Engineer: An arginine on one of the target's strands offers both a positive charge and a long side chain to lean against. The target is a ubiquitin-like domain-containing protein from Kwoniella, possibly just one domain of it, and the binder is a nanobody.

The target sequence is: MSPNKEIQVTLYEIKRVENGRPVCDNKPYPSTIRMNEKLEMLFNKWQKEREPETPLREFEFLLYQRRHDEPETGMTSGGGQSPNKGAIRLKGDQTPEQVHMQDGARIFVKREDLQCSTEQEPQVA

The starting nanobody is: EVQLLESGGGEVQPGGSLRLSCAASGFTSDILEMSWYRQAPGKQREWVSVIFSGGSTNYAESVKGRFTISRDNAKNTLYLQMSSLRAEDTAVYYCTSFVVGRSPSVLFEEYWGQGTLVTVKP

Here is the predicted structure of the unmutated complex.
């Protein structure tokens, strides 16, 4: 992918946790970013528009995406769920290229002091 | 059980149109978004379009202006209206959903259908 290519991304804010489950903002934040652009540009834009009274440093940004090289036939096993792949914590000085962000990527935003249920991934041998 | 079932795929000439459908059932938690992905033979799977729970939409640049995603909440069905089809659009198309997890230990869940084949004849 060209370093100057623009991709579509969506930020979701996790506002709180109820009964151990995240409650997301019902207004997703679609935006764009170039593959060679620092993520802080996107994060600052989001913060200015959606949470201007909370300093950016109080939030963490988590990338959730399926690896593109994972074999998949499109089947769901009896209507089961796809496994979670673990989030990638993002930093503002990184670029989408450096973290292998894909077009259509999802970024979840929460306050760092917000307690969520911690997902436990099975250990990979 | 959660199920996503795609339909509407088939063969079409260049410049033609198709509408894909995805019947959704069995969801017991909030759906954050539903999406279409596609995979051409020998290629990596790519995102095509998304519709968010609030009704707004987004598209990959390669399909913008030619494809329209929509959802009928009464029928719990996702659609992809495809027009001005090209040979490059030949792929298996997958319906997906991204939802809040059903248990405290799982924050999010992603579901995929089995896919429907779209073939644009040369």
């Amino acid at each position: 992918m060209s370093p100057n290519k623009e991709i579509q991304v969506t930020l979701y804010e996790i506002k709180r946790v109820e009964n151990g489950r995240p409650v997301c903002d019902n207004k997703p934040y679609p935006s764009t970013i170039r593959m060679n652009e620092k993520l802080e540009m996107l994060f600052n834009k989001w913060q200015k528009e959606r949470e201007p009274e909370t300093p950016l440093r109080e939030f963490e940004f988590l990338l959730y995406q399926r690896r593109h090289d994972e074999p998949e036939t499109g089947m769901t096993s009896g209507g089961g769920q796809s496994p979670n792949k673990g989030a990638i914590r993002l930093k503002g000085d990184q670029t989408p290229e450096q973290v292998h962000m894909q077009d259509g990527a999802r970024i979840f935003v929460k306050r760092e002091d917000l307690q969520c249920s911690t997902e436990q991934e099975p250990q990979v041998a | 059980e959660v199920q996503l079932l795609e339909s509407g795929g088939g063969e079409v000439q260049p410049g033609g149109s198709l509408r894909l459908s995805c019947a959704a059932s069995g969801f017991t938690s909030d759906i954050l978004e539903m999406s279409w992905y596609r995979q051409a033979p020998g290629k990596q799977r790519e995102w095509v379009s998304v519709i968010f729970s609030g009704g707004s939409t987004n598209y990959a640049e390669s399909v913008k202006g030619r494809f329209t995603i929509s959802r009928d909440n009464a029928k719990n069905t996702l659609y992809l209206q495809m027009s001005s089809l090209r040979a490059e659009d030949t792929a298996v198309y997958y319906c997906t959903s991204f939802v809040v997890g059903r248990s405290p230990s799982v924050l999010f869940e992603e579901y995929w259908g089995q896919g429907t084949l779209v073939t644009v004849k040369p």

How do they meet?

Analyst: The structures and outcomes here are all computed, not measured, with each effect judged by comparing predicted interfaces. Numbering runs sequentially along each chain, without an antibody scheme. Your arginine is target R106, which forms salt bridges with binder E33 and E110 and lies against binder F98. Nearby, binder L32 and F52 touch target Y12. Each variant is compared with the working design, meaning the best one so far.

Engineer: What does G101R do in the binder's CDR3?

Analyst: The modelled interaction stays about the same. The glycine's backbone hydrogen bond to target R21 disappears, and the arginine finds no lasting partner. Binder R102 comes to rest against R21, which may compensate. The working design keeps G101.

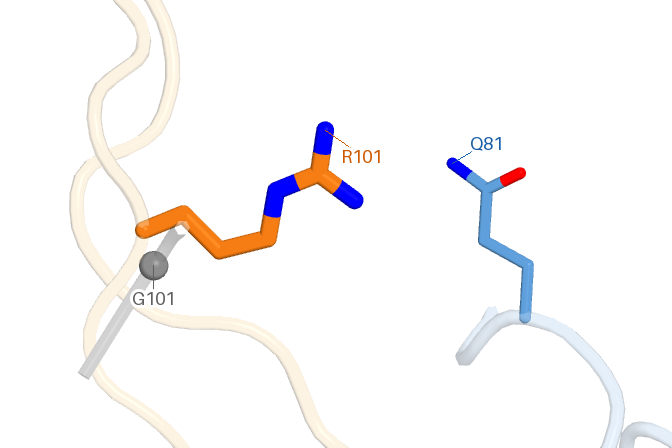
G101R near target Q81, with the old side chain gray, the new one orange and target residues blue. Each close-up shows one of several predicted models, with close polar atoms joined by dashes; only those that persist from model to model count as bonds in the text.

Engineer: And F98R, in the same loop?

Analyst: It is predicted to weaken binding greatly. Binder F98 lies against target R106 and F108, whereas the variant cannot be placed reliably. A plausible reason is that arginine removes an aromatic surface and brings positive charge toward R106.

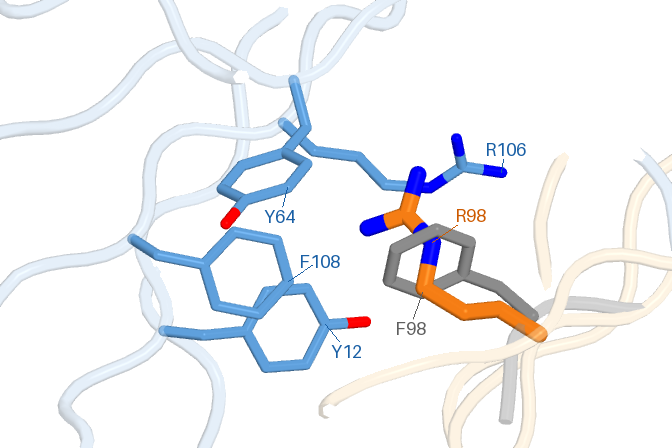
F98R overlaid on the earlier pose, with target Y12, Y64, R106 and F108.

Engineer: What about E33F in CDR1?

Analyst: The modelled interaction gets far weaker. Binder E33 hydrogen-bonds to target Y12 and forms a salt bridge with R106. Phenylalanine can do neither, which probably explains the loss, although the variant's pose is too uncertain to describe.

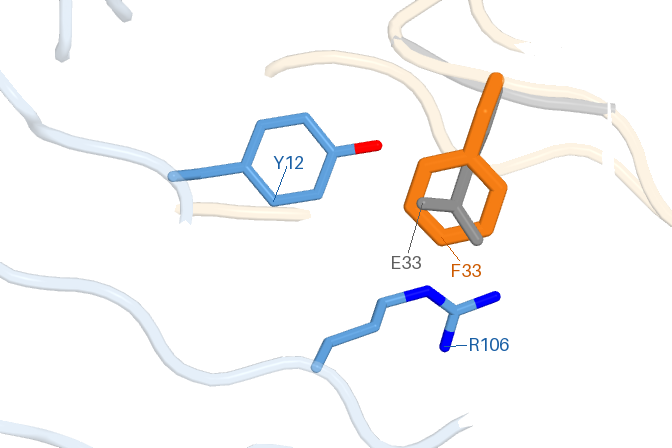
E33F overlaid on the earlier pose, with target Y12 and R106.

Engineer: How does V100P in CDR3 fare?

Analyst: Predicted binding is essentially unchanged. The pose shifts, but proline touches target P22 just as valine does, so either small nonpolar side chain seems to serve. The working design retains valine.

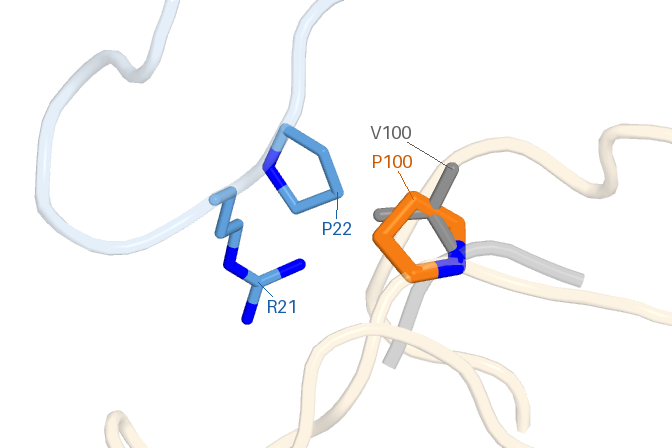
V100P beside target R21 and P22.

Engineer: What happens with G101Y/Y111F, both in CDR3?

Analyst: The pair is predicted to weaken binding. Position 101 loses its backbone hydrogen bond to target R21, while F111 keeps the tyrosine's contact with target G80 and adds G79. In the shifted pose, binder R102 meets R21, but binder V100 leaves target P22 and binder F108 leaves target C24. That lost packing may be the cost, though neither substitution can be singled out.

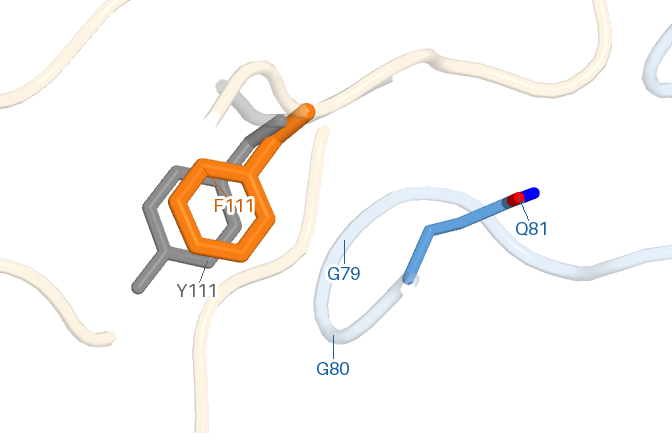
Y111F with target G79, G80 and Q81.

Engineer: And E33Y/F98L, spanning CDR1 and CDR3?

Analyst: The modelled interaction gets much weaker, and no dependable pose emerges. Tyrosine lacks the charge that pairs E33 with target R106, and leucine lacks the ring that F98 sets against target R106 and F108. Either loss could matter.

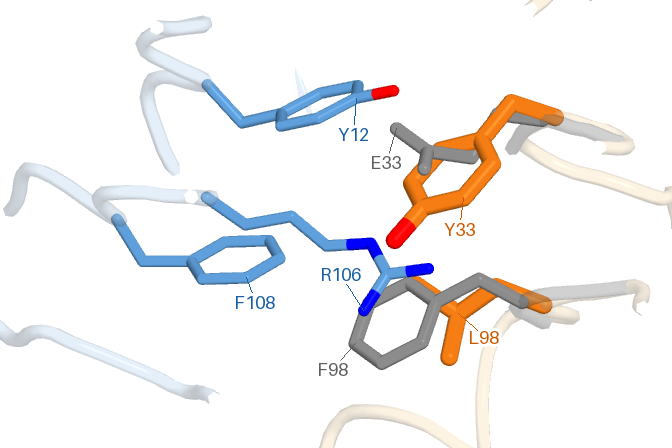
E33Y/F98L overlaid on the earlier pose, with target Y12, R106 and F108.

Engineer: What comes of N58D/S105I, in CDR2 and CDR3?

Analyst: Together they weaken the modelled interaction. Binder N58 hydrogen-bonds to target Q8, while aspartate only grazes Q8 and P30. Position 105 stays peripheral, trading faint contact with target S117, E119 and Q120 for faint contact with T118. The missing hydrogen bond is a plausible cause, but this variant does not isolate it.

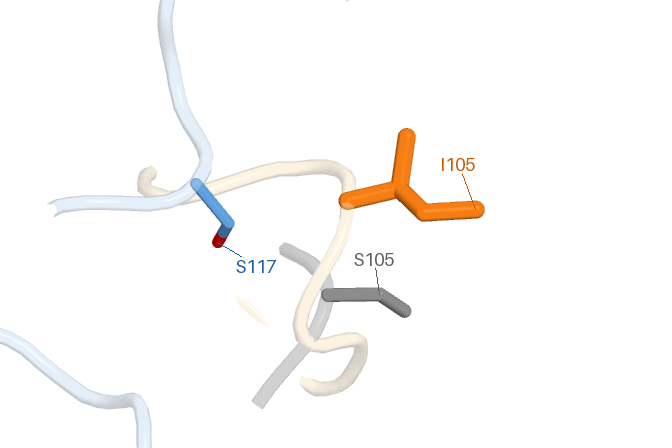
S105I near target S117.

Engineer: F52Y adds a hydroxyl in CDR2. What follows?

Analyst: It is predicted to strengthen binding, and Y52 enters the working design. Phenylalanine rests against target T10, Y12 and P28. Tyrosine keeps the T10 and P28 contacts and adds a hydrogen bond to T10. Threonine carries both a methyl and a hydroxyl, so a ring with a polar tip may suit it especially well.

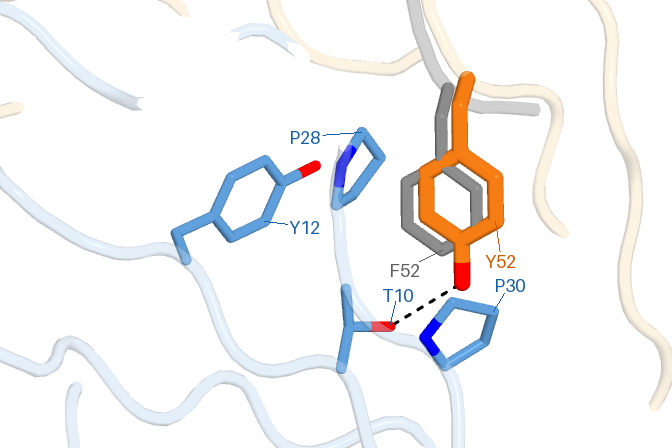
F52Y with target T10, Y12, P28 and P30.

Engineer: From there, what does Y52F/N58G do to CDR2?

Analyst: The modelled interaction gets weaker. Phenylalanine still touches target T10 and P28 but loses the hydrogen bond, and glycine merely brushes target Q8 where asparagine bonds to it. Binder V100 also leaves target P22. Undoing F52Y probably contributes, so the share due to N58G is unclear.

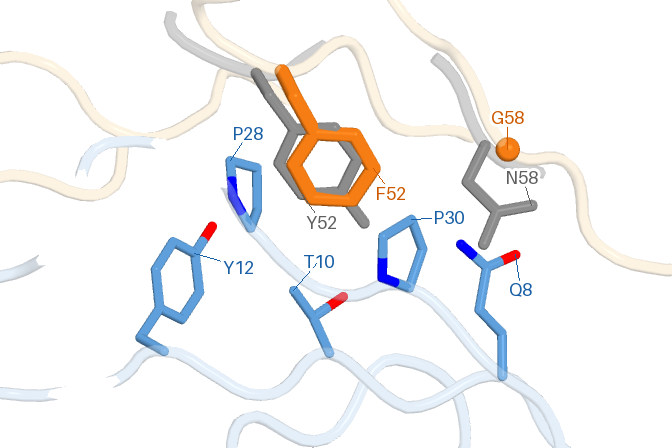
Y52F/N58G with target Q8, T10, Y12, P28 and P30.

Engineer: What about E110N in CDR3?

Analyst: This is predicted to weaken binding sharply. In the working design, E110 forms salt bridges with target R66 and R106. The shorter, neutral asparagine rests against target Y64 instead, and binder V106 gains contact with target N84. That packing apparently cannot replace the charge pairing.

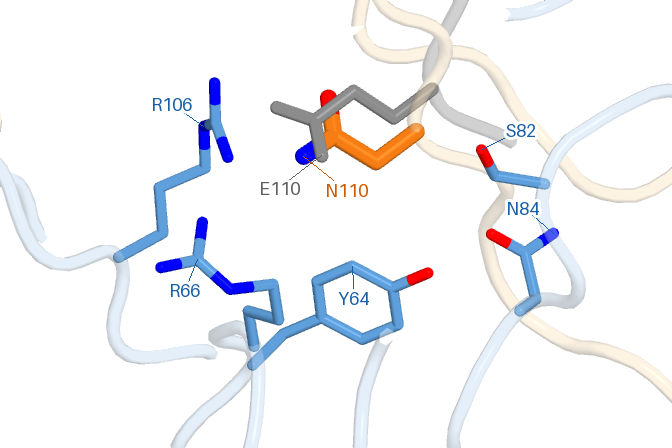
E110N with target Y64, R66, N84 and R106.

Engineer: And E33D in CDR1?

Analyst: The modelled interaction gets stronger, so D33 joins Y52 in the working design. Aspartate keeps the hydrogen bond to target Y12 and the salt bridge with R106, while giving up glutamate's packing against R106. Binder L32 gains contact with target C24, binder P104 trades its backbone bond to target S117 for contact with G20, and binder F108 leaves target P22. The shorter acid may seat the loop better, but these mixed changes do not settle the reason.

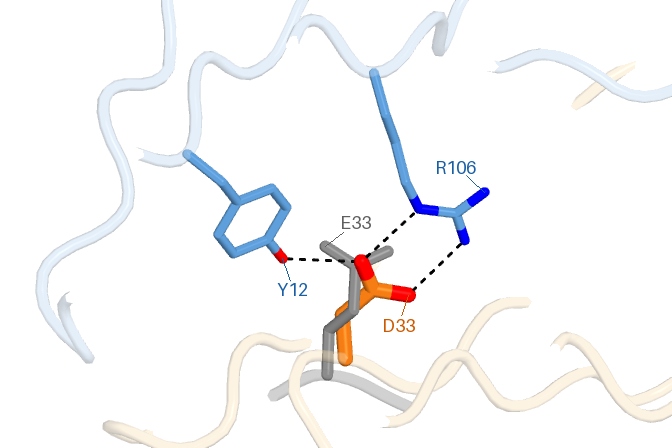
E33D with target Y12 and R106.

Engineer: What if that position becomes glycine, D33G?

Analyst: Predicted binding weakens severely, and the nanobody has no trustworthy placement. Glycine leaves no side chain to reach target Y12 or R106, and it may also loosen CDR1.

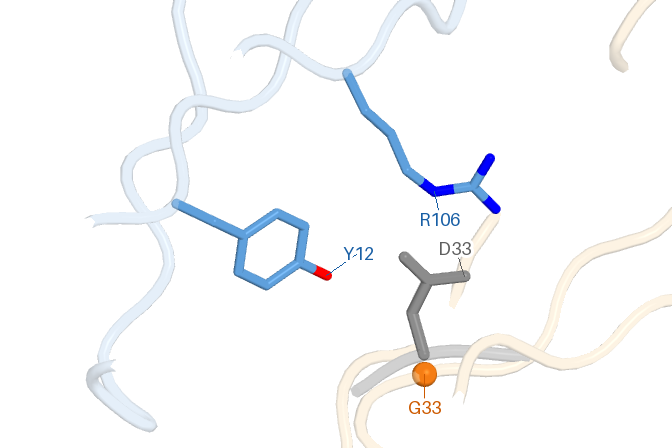
D33G overlaid on the earlier pose, with target Y12 and R106.

Engineer: How about D33I?

Analyst: The modelled interaction again gets far weaker, with no pose firm enough to read. Isoleucine has bulk but cannot reproduce aspartate's hydrogen bond to target Y12 or its salt bridge with R106. Filling the space is apparently not enough.

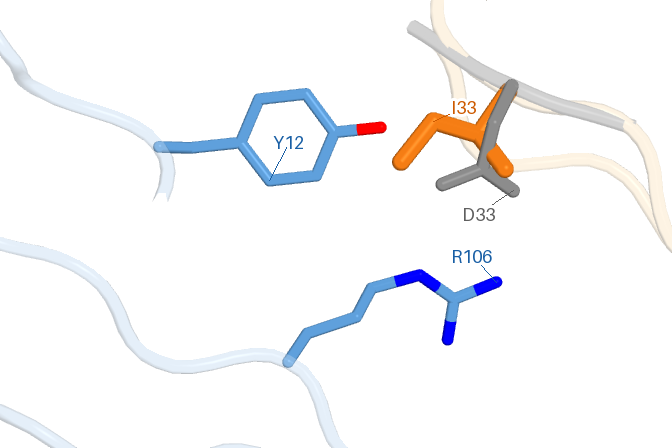
D33I overlaid on the earlier pose, with target Y12 and R106.

Engineer: What does L32K/Y52V do across CDR1 and CDR2?

Analyst: It is predicted to weaken binding by a wide margin. Lysine keeps leucine's contacts with target Y12 and C24, though it brings charge to a fairly nonpolar patch. Valine reaches only target P28, losing tyrosine's hydrogen bond to T10 and its packing against T10 and Y12. The visible losses are at position 52, but the lysine may contribute too.

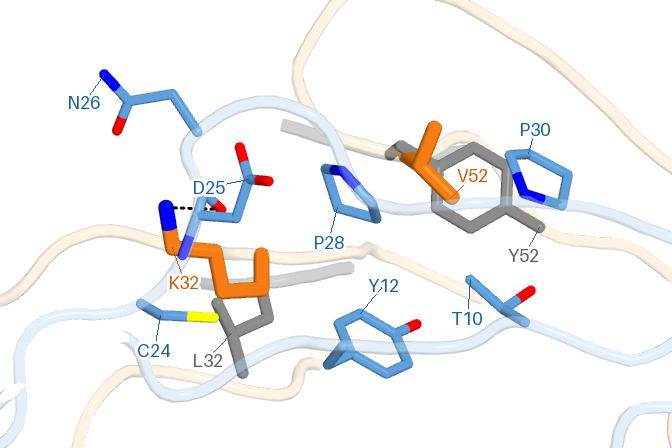
L32K/Y52V with target T10, Y12, C24 and P28.

Engineer: And D33W/N58S, in those same loops?

Analyst: The modelled interaction becomes much weaker, and the arrangement of the complex is uncertain. Tryptophan puts a large neutral ring where aspartate engages target Y12 and R106, while serine may be too short to bond to target Q8 as asparagine does. The result fits the other variants lacking an acid at 33, without separating these two substitutions.

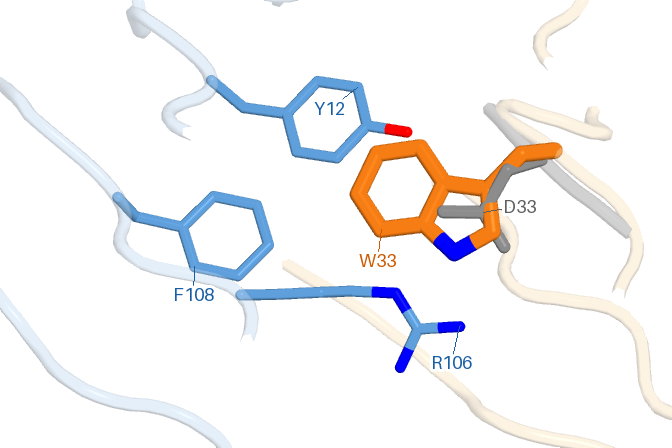
D33W overlaid on the earlier pose, with target Y12, R106 and F108.

Engineer: What is the effect of E110R in CDR3?

Analyst: Binding is predicted to weaken greatly. The salt bridge with target R106 gives way to a positive charge close to that arginine. Repulsion is likely, although the neutral E110N suggests that losing the acid is already costly.

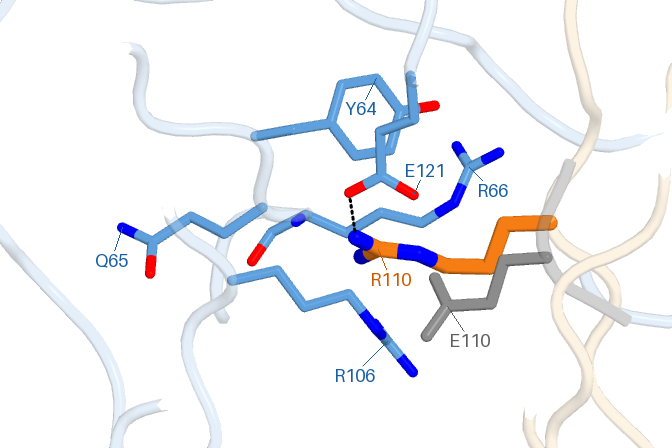
E110R with target Y64, R66 and R106.

Engineer: How does L32Q/Y52H compare, in CDR1 and CDR2?

Analyst: It weakens the modelled interaction. Glutamine keeps leucine's contact with target C24 but loses Y12. Histidine still lies against target T10, Y12 and P28, with the hydrogen bond now going to Y12 instead of T10. Reduced nonpolar packing, the redirected bond or both could be responsible.

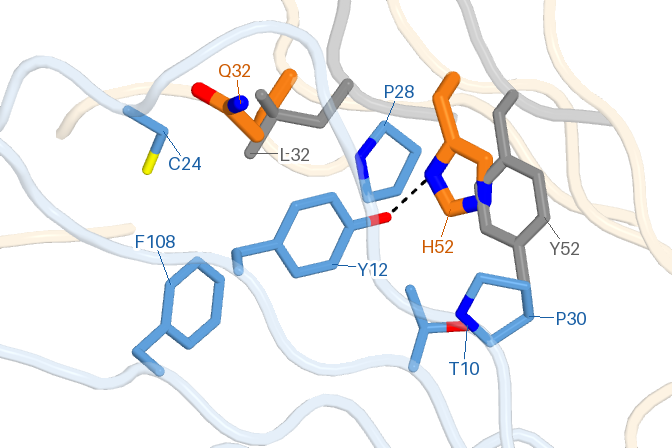
L32Q/Y52H with target T10, Y12, C24 and P28.

Engineer: What about V99G/V100P in CDR3?

Analyst: The pair is predicted to strengthen binding, and both enter the working design. Position 99 has no persistent target contact before or after, while P100 settles against target P22, which valine only skims in the preceding design. Binder D30 gains a salt bridge with target R21, binder G101 gains a backbone hydrogen bond to R21, and binder F108 returns to P22, though binder P104 leaves target G20. A flexible glycine beside a rigid proline may reshape the loop. V100P alone makes little difference in the starting design, so the gain may depend on G99, the pairing or the changed background.

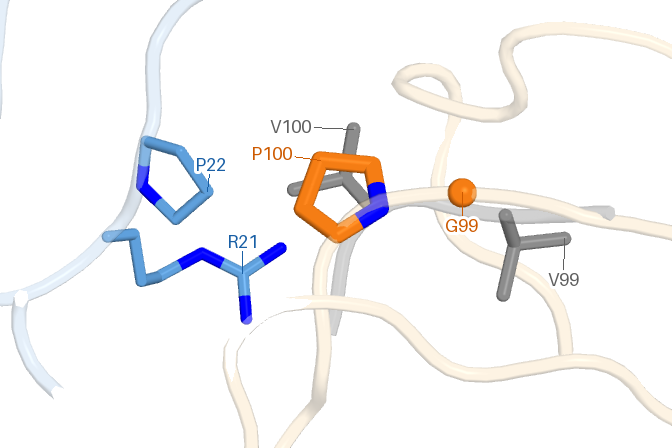
V99G/V100P with target R21 and P22.

Engineer: Which design ranks best overall?

Analyst: The one carrying E33D/F52Y/V99G/V100P. Its modelled interaction is far stronger than the starting design's, and its interface is predicted with confidence.

Its sequence is: EVQLLESGGGEVQPGGSLRLSCAASGFTSDILDMSWYRQAPGKQREWVSVIYSGGSTNYAESVKGRFTISRDNAKNTLYLQMSSLRAEDTAVYYCTSFGPGRSPSVLFEEYWGQGTLVTVKP

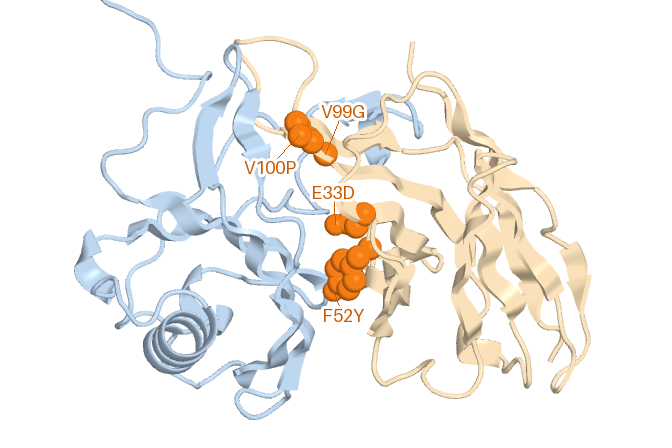
The whole final complex, with the target pale blue, the binder pale orange and the side chains that differ from the start as orange spheres.

Engineer: So what does this target want from a binder?

Analyst: The predictions favor acids at binder positions 33 and 110, both facing target R106. Aspartate is preferred at 33, where it also bonds to target Y12, and glutamate serves at 110. They favor phenylalanine at binder 98, against target R106 and F108, and tyrosine at binder 52, which combines ring packing with a hydrogen bond to target T10. In CDR3, G99 with P100 is favored, with the loop lying along target R21 and P22.

Binder L32 and N58 look worth keeping, for nonpolar packing and hydrogen bonding respectively, although that evidence comes only from paired substitutions. Binder W47, L107 and F108 also supply packing, but no variant tests them. The predictions argue most against removing either acid, placing arginine at 98 or 110 near target R106, and substituting bulk for charge at 33.